The target was rhamnulose-1-phosphate aldolase.

Target sequence: MQNIIELDEKGENYRILWGLVNGGRPTSELPSHLMNHEVKKGVTNVYHAHTTNVIALTFVLPLEDKVFTRELWEMATECPVVFPSGIGVVGWMVPGGREIAVATSALMKEYDVAIWAHHGMFCSGEDFDLTFGLMHTVEKSAEILVKMLSMRPDKRQTISPQNFRDLAKDFKVTLPEKFLYGK

Starting minibinder sequence: GIRRVRVRLGDGDASISLTVMPDPDDPDRYIFIVEAASFEELEKVNRVLKDAQRNLVFRIKNGELEILSV

In silico complex, binder last:
Amino acid sequence: MQNIIELDEKGENYRILWGLVNGGRPTSELPSHLMNHEVKKGVTNVYHAHTTNVIALTFVLPLEDKVFTRELWEMATECPVVFPSGIGVVGWMVPGGREIAVATSALMKEYDVAIWAHHGMFCSGEDFDLTFGLMHTVEKSAEILVKMLSMRPDKRQTISPQNFRDLAKDFKVTLPEKFLYGK
Amino acid sequence: GIRRVRVRLGDGDASISLTVMPDPDDPDRYIFIVEAASFEELEKVNRVLKDAQRNLVFRIKNGELEILSV
């Protein structure tokens, strides 16, 4: 069990950090909403960043969980193993408000990855380095997809739904059937 | 609470928003919410945080995050 201690500037005093700090102004409603709504068990951290290639894809792909999950799973073999639950997508909303916080919190109950259209992405996990690695994997897959789409409007070869089923069996992960569509 | 800090990491600066809150389902656990302007800045912060498997003691001084030890 980790304890978190903030020292003052002089190193003379400390406090154990938790919850919202009274008297401070929040920069986003998301932390308050996550505090009041259950996150997945075991989550210790949430990372957010403006990942360039993920953002780029939100201008050209349909803003749907099924589309983003499949397109990104297909770009690198490890993707369905790294984020087997898939990817949640939030359409564009004013950042920092309650509406986007509610939508994001709902997705984070089901997914470890949530994309904010035209803005960036969130990842959650049980370990800082694993959560960063998750975001890196998603952004790397997004970069491959951006490069592929820059060369052609469509794929000539890809990873099929049957290939995903074979991967799931061999790596002992569960892939939701809603993402195993098509041929 | 919600707290925005600028993190200075030995070989450069990173600007992040850091929120630390108790896990609503486990009072002995904390959830870190780290928001960065770029993936590159998040990577710098992660190099500092990735070994936080134990008590993390830190200080914010002149806008710098300093990890003191556990």

All structures and binding outcomes described here were computed predictions, and none was tested by experiment.

## Step 1: V70Q

Following V70Q, predicted binding to the target was enhanced. The mutation replaced a hydrophobic valine with a polar glutamine in the binder's C-terminal loop, where neither made a lasting contact with the target. The binder shifted, and its I2 and A52 left target P26 and F128, respectively. These changes did not explain the gain. The variant became the current lead.

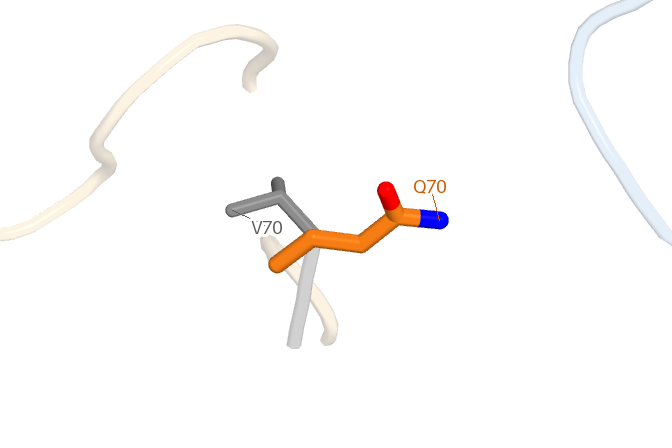
V70Q, with the old side chain in gray and the new in orange; target residues, blue in close-ups, were too distant to be drawn. Here and below, any dashes link polar atoms that lie close in one sampled model; the discussion ignores those that don't recur across predictions.

## Step 2: K61N

The K61N variant was predicted to be less able to bind than the current lead. In the binder's fourth strand, K61 had rested against target E9, whereas the shorter, neutral asparagine found no stable partner. As the pose shifted, binder L56 and F58 lost their backbone hydrogen bonds to target I5. A long, positive side chain beside the glutamate may have helped hold this strand in place. K61 was retained.

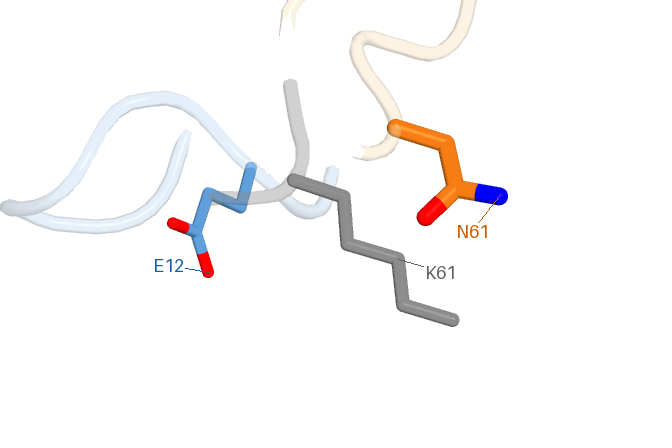
K61N near target E12, with the old binder superimposed on the new pose.

## Step 3: N46H

Variant N46H led to a loss of predicted affinity. From the binder's first helix, N46 had hydrogen-bonded to target Y47 and D129 while lying against Y47 and F132. Histidine kept these interactions and added packing against target F128 and D129, but the binder adopted a different pose. The larger ring may have fitted only at the expense of the wider interface, so the extra contacts brought no net benefit. The mutation was dropped.

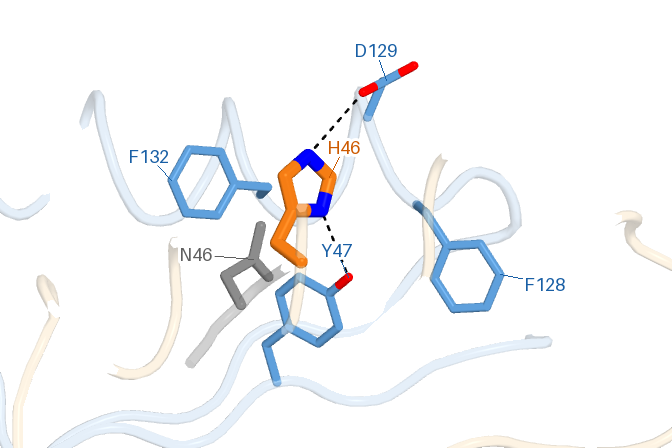
N46H among target Y47, F128, D129 and F132.

## Step 4: N46F

Following N46F, modelled binding was reduced. Phenylalanine touched target D129 and F132, but its nonpolar ring could not reproduce asparagine's hydrogen bonds. Nearby, binder L42 lost contact with target M135 and binder L49 with target F128, although the shifted pose gained interactions along the binder's third strand. Together with the histidine result, this suggested that the site preferred a side chain both compact and polar. N46 stayed.

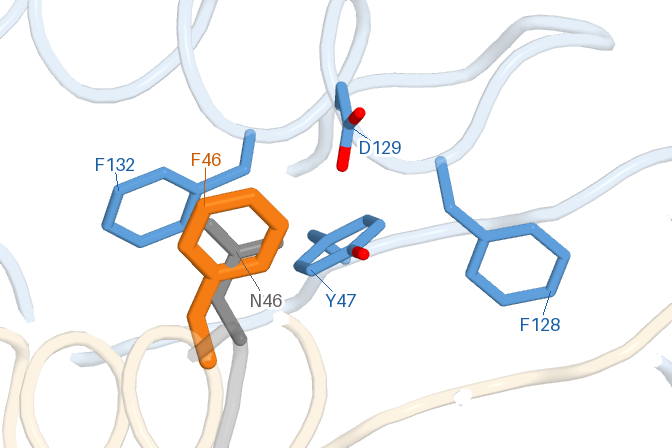
N46F among target Y47, F128, D129 and F132.

## Step 5: R54E

The R54E mutation was expected to leave the binder better able to bind the target. In the loop before the fourth strand, the backbone of R54 had hydrogen-bonded to that of target Q2. With glutamate, the pairing extended to target N3. The pose also shifted, bringing binder D28 into backbone pairing with target G42 and binder R29 into a salt bridge with target E126, though it placed binder R3 near the similarly charged target R15.

Since the new local bond involved the backbone, the charge reversal probably acted indirectly, through the seating of the binder. R54E joined V70Q in the current lead.

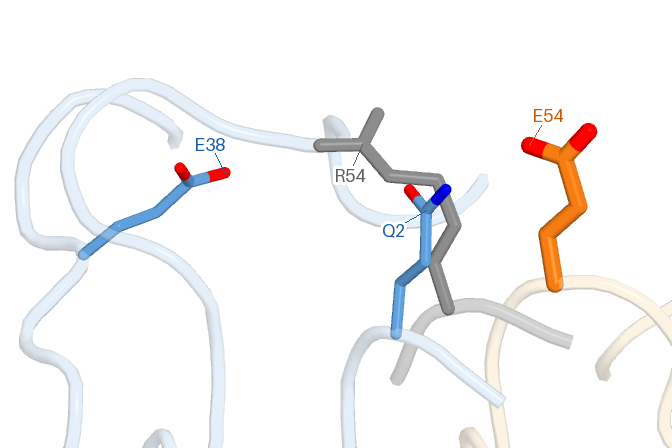
R54E with target Q2 and E38.

## Step 6: K50R

Variant K50R produced a large loss of predicted affinity. In the first helix, lysine had lain against target D129. Arginine kept that contact and added a salt bridge to the same residue, while binder V20 lost contact with target L17. A new salt bridge would ordinarily look favorable, and the contacts did not account for so large a decline. The current lead kept K50.

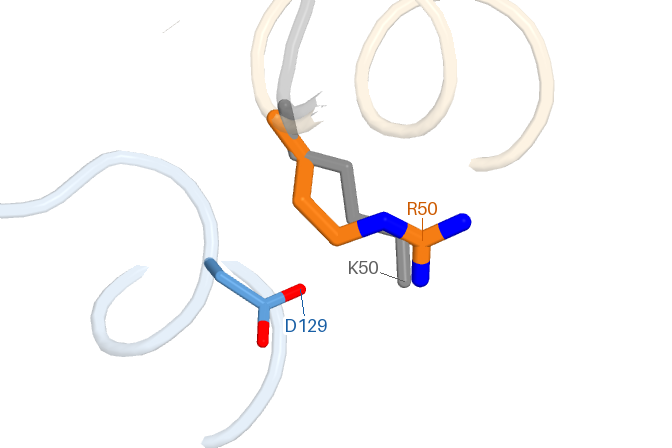
K50R beside target D129.

## Step 7: D25R

After D25R, computed binding to the target was weaker. The aspartate, in a binder loop, had formed a salt bridge with target K109. Arginine still touched K109 and reached target M108, hydrogen-bonding to its backbone, but it put a positive charge beside the lysine. The new contacts apparently failed to repay the lost attraction between opposite charges, and D25 was kept.

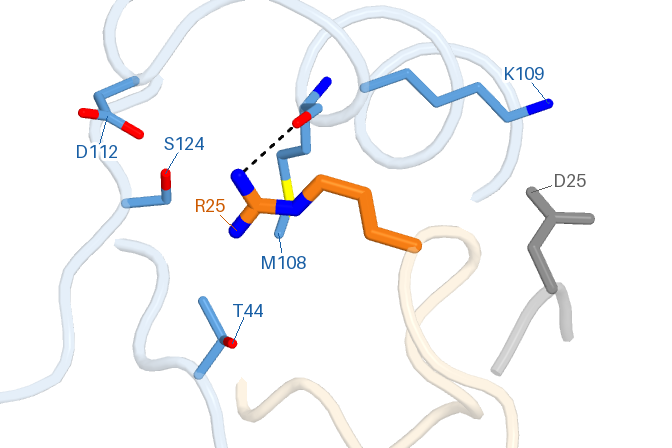
D25R with target T44, M108, K109, D112 and S124, the old binder overlaid on the new pose.

## Step 8: S69P

The S69P variant was predicted to bind the target less well. Neither residue made a persistent target contact from this position in the C-terminal loop. Nevertheless, the pose shifted, breaking the salt bridges from binder R3 to target E6 and from binder D25 to target K109, while the first strand found new packing. Proline restricts the backbone, which may have contributed, but no local contact explained the movement. Serine remained.

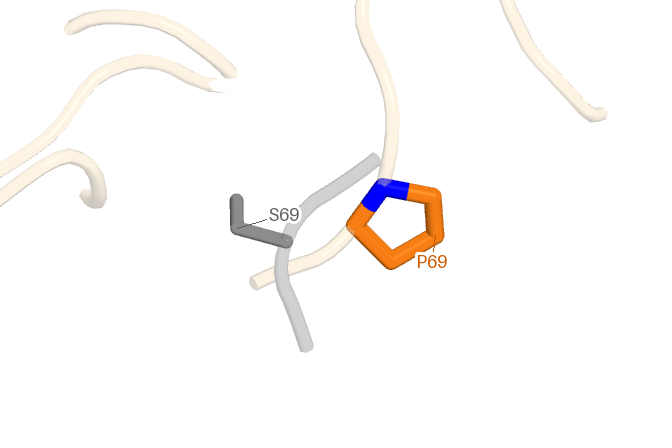
S69P, with the old binder superimposed on the new pose and no target residue near enough to draw.

## Step 9: L49M

Variant L49M brought a fall in predicted affinity. Leucine in the first helix had nestled against the aromatic rings of target Y47 and F128, whereas methionine touched only F128. Elsewhere, binder M21 gained contact with target A101 and binder R59 lost contact with target D8. Although both side chains are hydrophobic, branched leucine seemed to fill this space better than flexible methionine, and it was retained.

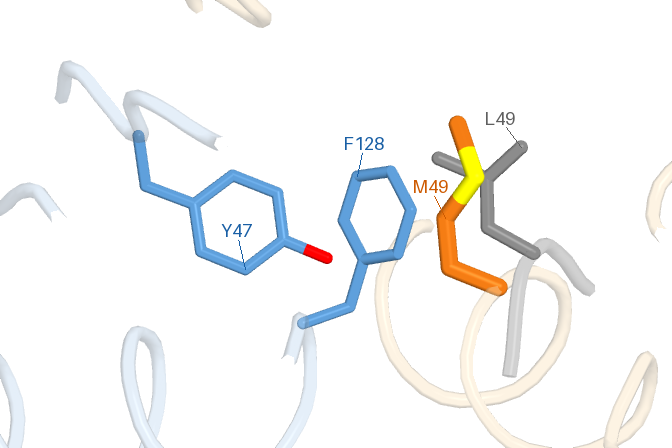
L49M beside target Y47 and F128.

## Step 10: N55S

Following N55S, predicted binding was reduced. Asparagine in the fourth strand had both hydrogen-bonded to target N3 and packed against it, but serine only grazed that residue. In the shifted pose, binder D28 and Y30 lost their backbone pairing with target G42, and binder R29 lost its salt bridge to target E126. Serine was probably too short to secure the target's N-terminal segment. The mutation was discarded.

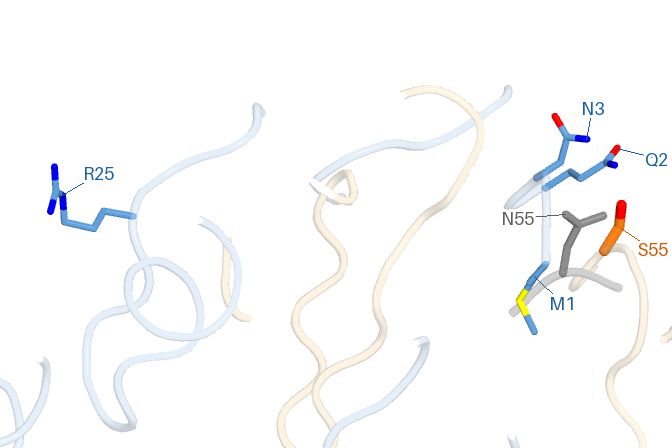
N55S with target M1, Q2, N3 and R25.

## Step 11: F32Y

The F32Y mutation was expected to leave the binder much less able to bind. In the third strand, F32 had paired through its backbone with target T44 and V46, while its ring touched target L17 and F128. Tyrosine preserved the pairing and the F128 contact but lost L17. The binder shifted, separating its V20 from target L17 as well and breaking the salt bridge from its D25 to target K109. The added hydroxyl was plausibly hard to accommodate in these hydrophobic surroundings. F32 was kept.

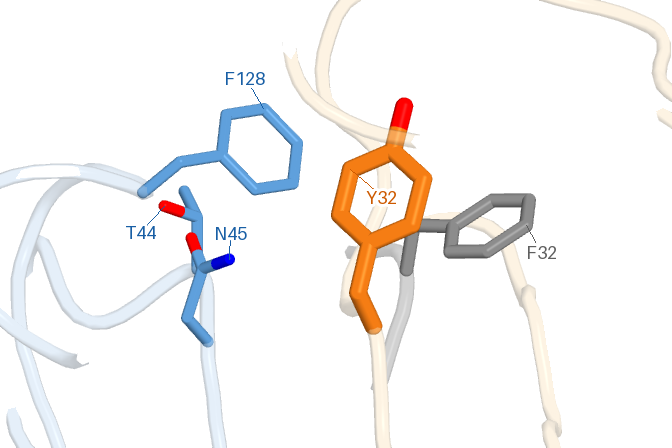
F32Y with target T44, N45 and F128, the old binder overlaid on the new pose.

## Step 12: V34L

Variant V34L gave a steep drop in predicted affinity. Both residues paired the third strand's backbone with target V46 and H48, and both lay against target Y47. The differences appeared farther away, where binder V20 left target L17, binder D25 lost its salt bridge and binder D28 lost its pairing with target G42. Valine's compact, β-branched shape suits a strand, and the longer leucine may have levered the binder out of position. Valine stayed.

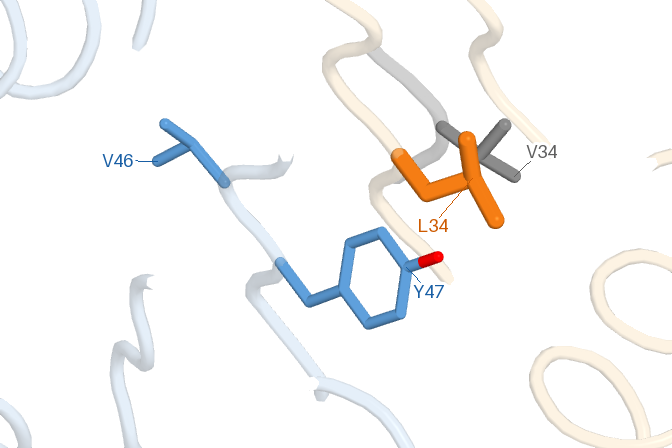
V34L beside target V46 and Y47, with the old binder superimposed on the new pose.

## Step 13: A52W

Following A52W, modelled binding was greatly reduced. Alanine, in the loop after the first helix, had only brushed target M1. Tryptophan reached target F128, but the pose shifted, and binder D28 and Y30 lost their backbone bonds to target G42. The salt bridge from binder R29 to target E126 also disappeared. Making room for the bulky ring apparently cost more than its packing returned, so A52 was retained.

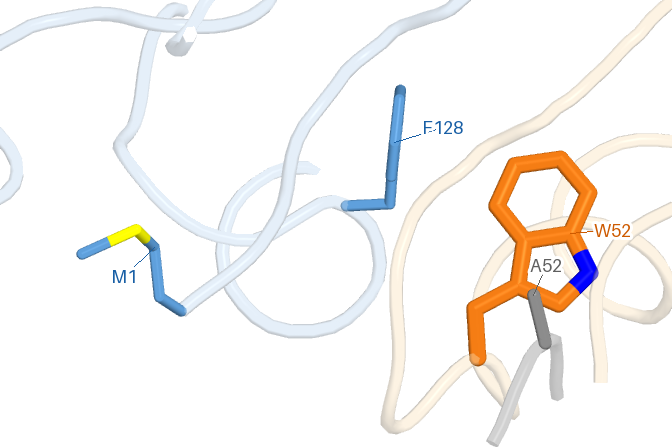
A52W with target M1 and F128.

## Step 14: A37S

The A37S variant was predicted to be less able to bind the target. In the loop between the third strand and the first helix, alanine had hydrogen-bonded through its backbone to target H50. Serine did the same, and its hydroxyl gained no target partner. The contacts offered no explanation for the decline, and the current lead was unchanged.

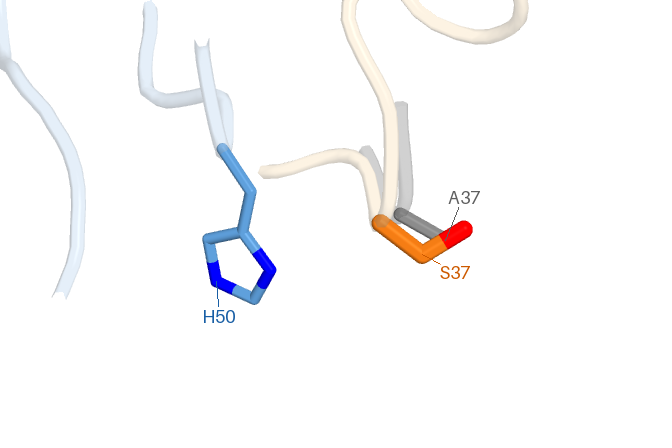
A37S beside target H50.

## Step 15: F58Y

Variant F58Y resulted in a large loss of computed affinity. In the fourth strand, F58 had formed backbone hydrogen bonds with target I5 and L7 and had packed against target I5, E6 and L17. Tyrosine lay against target I4 instead and kept only the pairing with I5. The binder shifted, losing the salt bridges made by its R3 and D25. As at binder position 32, a hydroxyl seemed poorly tolerated on a ring that had contacted target L17. F58 remained.

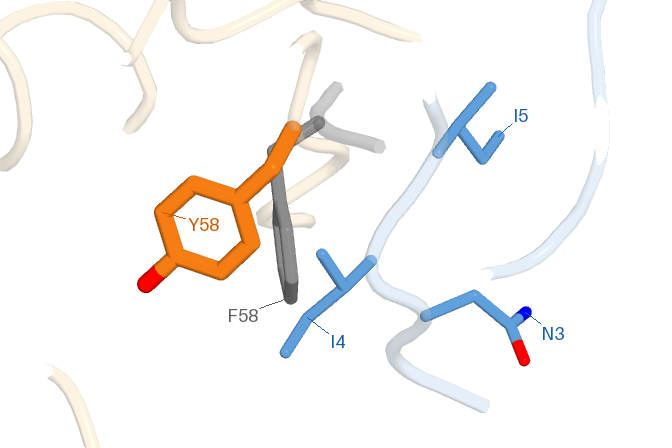
F58Y with target N3, I4 and I5, the old binder overlaid on the new pose.

## Step 16: A37D

Following A37D, predicted binding to the target was enhanced. Aspartate made the same backbone hydrogen bond to target H50 as alanine and serine had, so the contacts did not distinguish these loop variants. Because serine had fared worse than alanine, polarity alone was an unlikely cause. The negative charge may have suited the nearby histidine or the start of the binder's helix, though this remained conjecture. A37D was carried into the current lead.

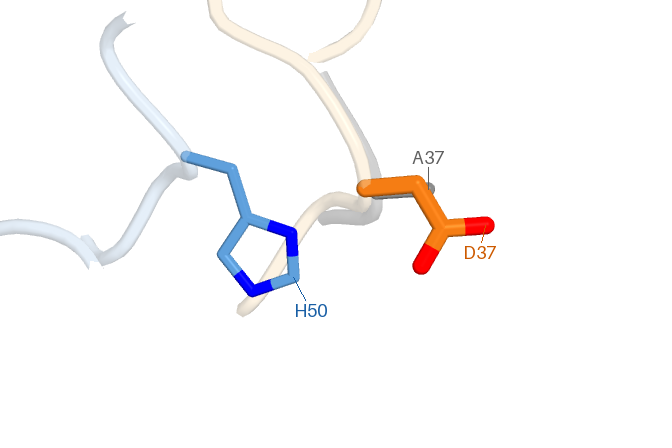
A37D beside target H50.

## Step 17: V7L

The V7L mutation was expected to leave the binder less able to bind. Neither valine nor leucine at this first-strand position made sustained contact with the target, so the interface supplied no direct explanation. The larger side chain may have disturbed the binder's own fold. The mutation was not kept.

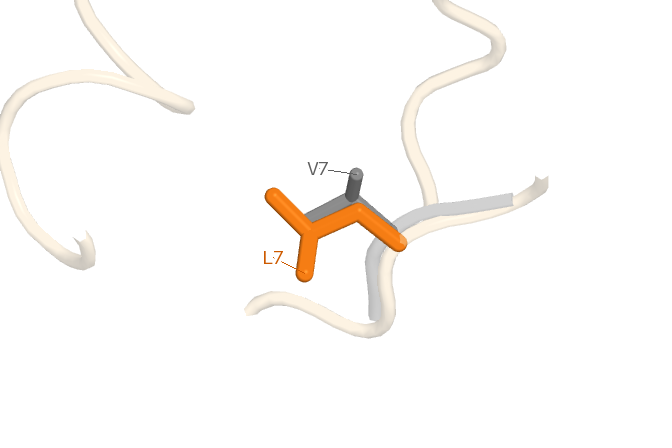
V7L, with no target residue near enough to draw.

## The final design

The best design overall carried V70Q, R54E and A37D. It was predicted to bind far better than the starting minibinder, and its interface was modelled with confidence.

Final sequence: GIRRVRVRLGDGDASISLTVMPDPDDPDRYIFIVEADSFEELEKVNRVLKDAQENLVFRIKNGELEILSQ

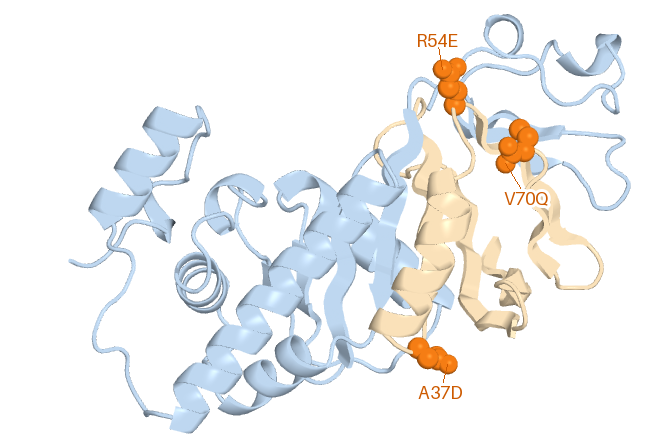
The final complex, with the target in pale blue, the binder in pale orange and the side chains changed by V70Q, R54E and A37D as orange spheres.

## What the predictions favored

The predictions favored a binder that paired its backbone with the target's strands. Binder Y30, F32, V34 and A36 ran along target G42 to H48, while binder residues 54 to 58 followed target Q2 to L7. These segments preferred closely fitting side chains: phenylalanine at 32 and 58, compact valine at 34, and at 55 an asparagine long enough to bond with target N3.

Alongside them, binder F39, L42 and L49 covered the hydrophobic surface formed by target Y47, F128, F132 and M135. Leucine was preferred to methionine at 49, and small, polar asparagine to either ring at 46. Binder D25 and K61 supplied charges opposite to those of target K109 and E9, respectively. The predicted gains all came from binder loops, with acidic residues at 37 and 54 and glutamine at 70, although the contacts explained those gains only in part.

The changes to avoid were hydroxyls on binder F32 or F58, extra bulk at 34, 46 or 52, shorter side chains at 55 or 61, arginine at 25 or 50, and proline at 69. A new local contact was often insufficient to improve predicted binding, and was best judged by what happened to the backbone pairing, packing and salt bridges across the rest of the interface.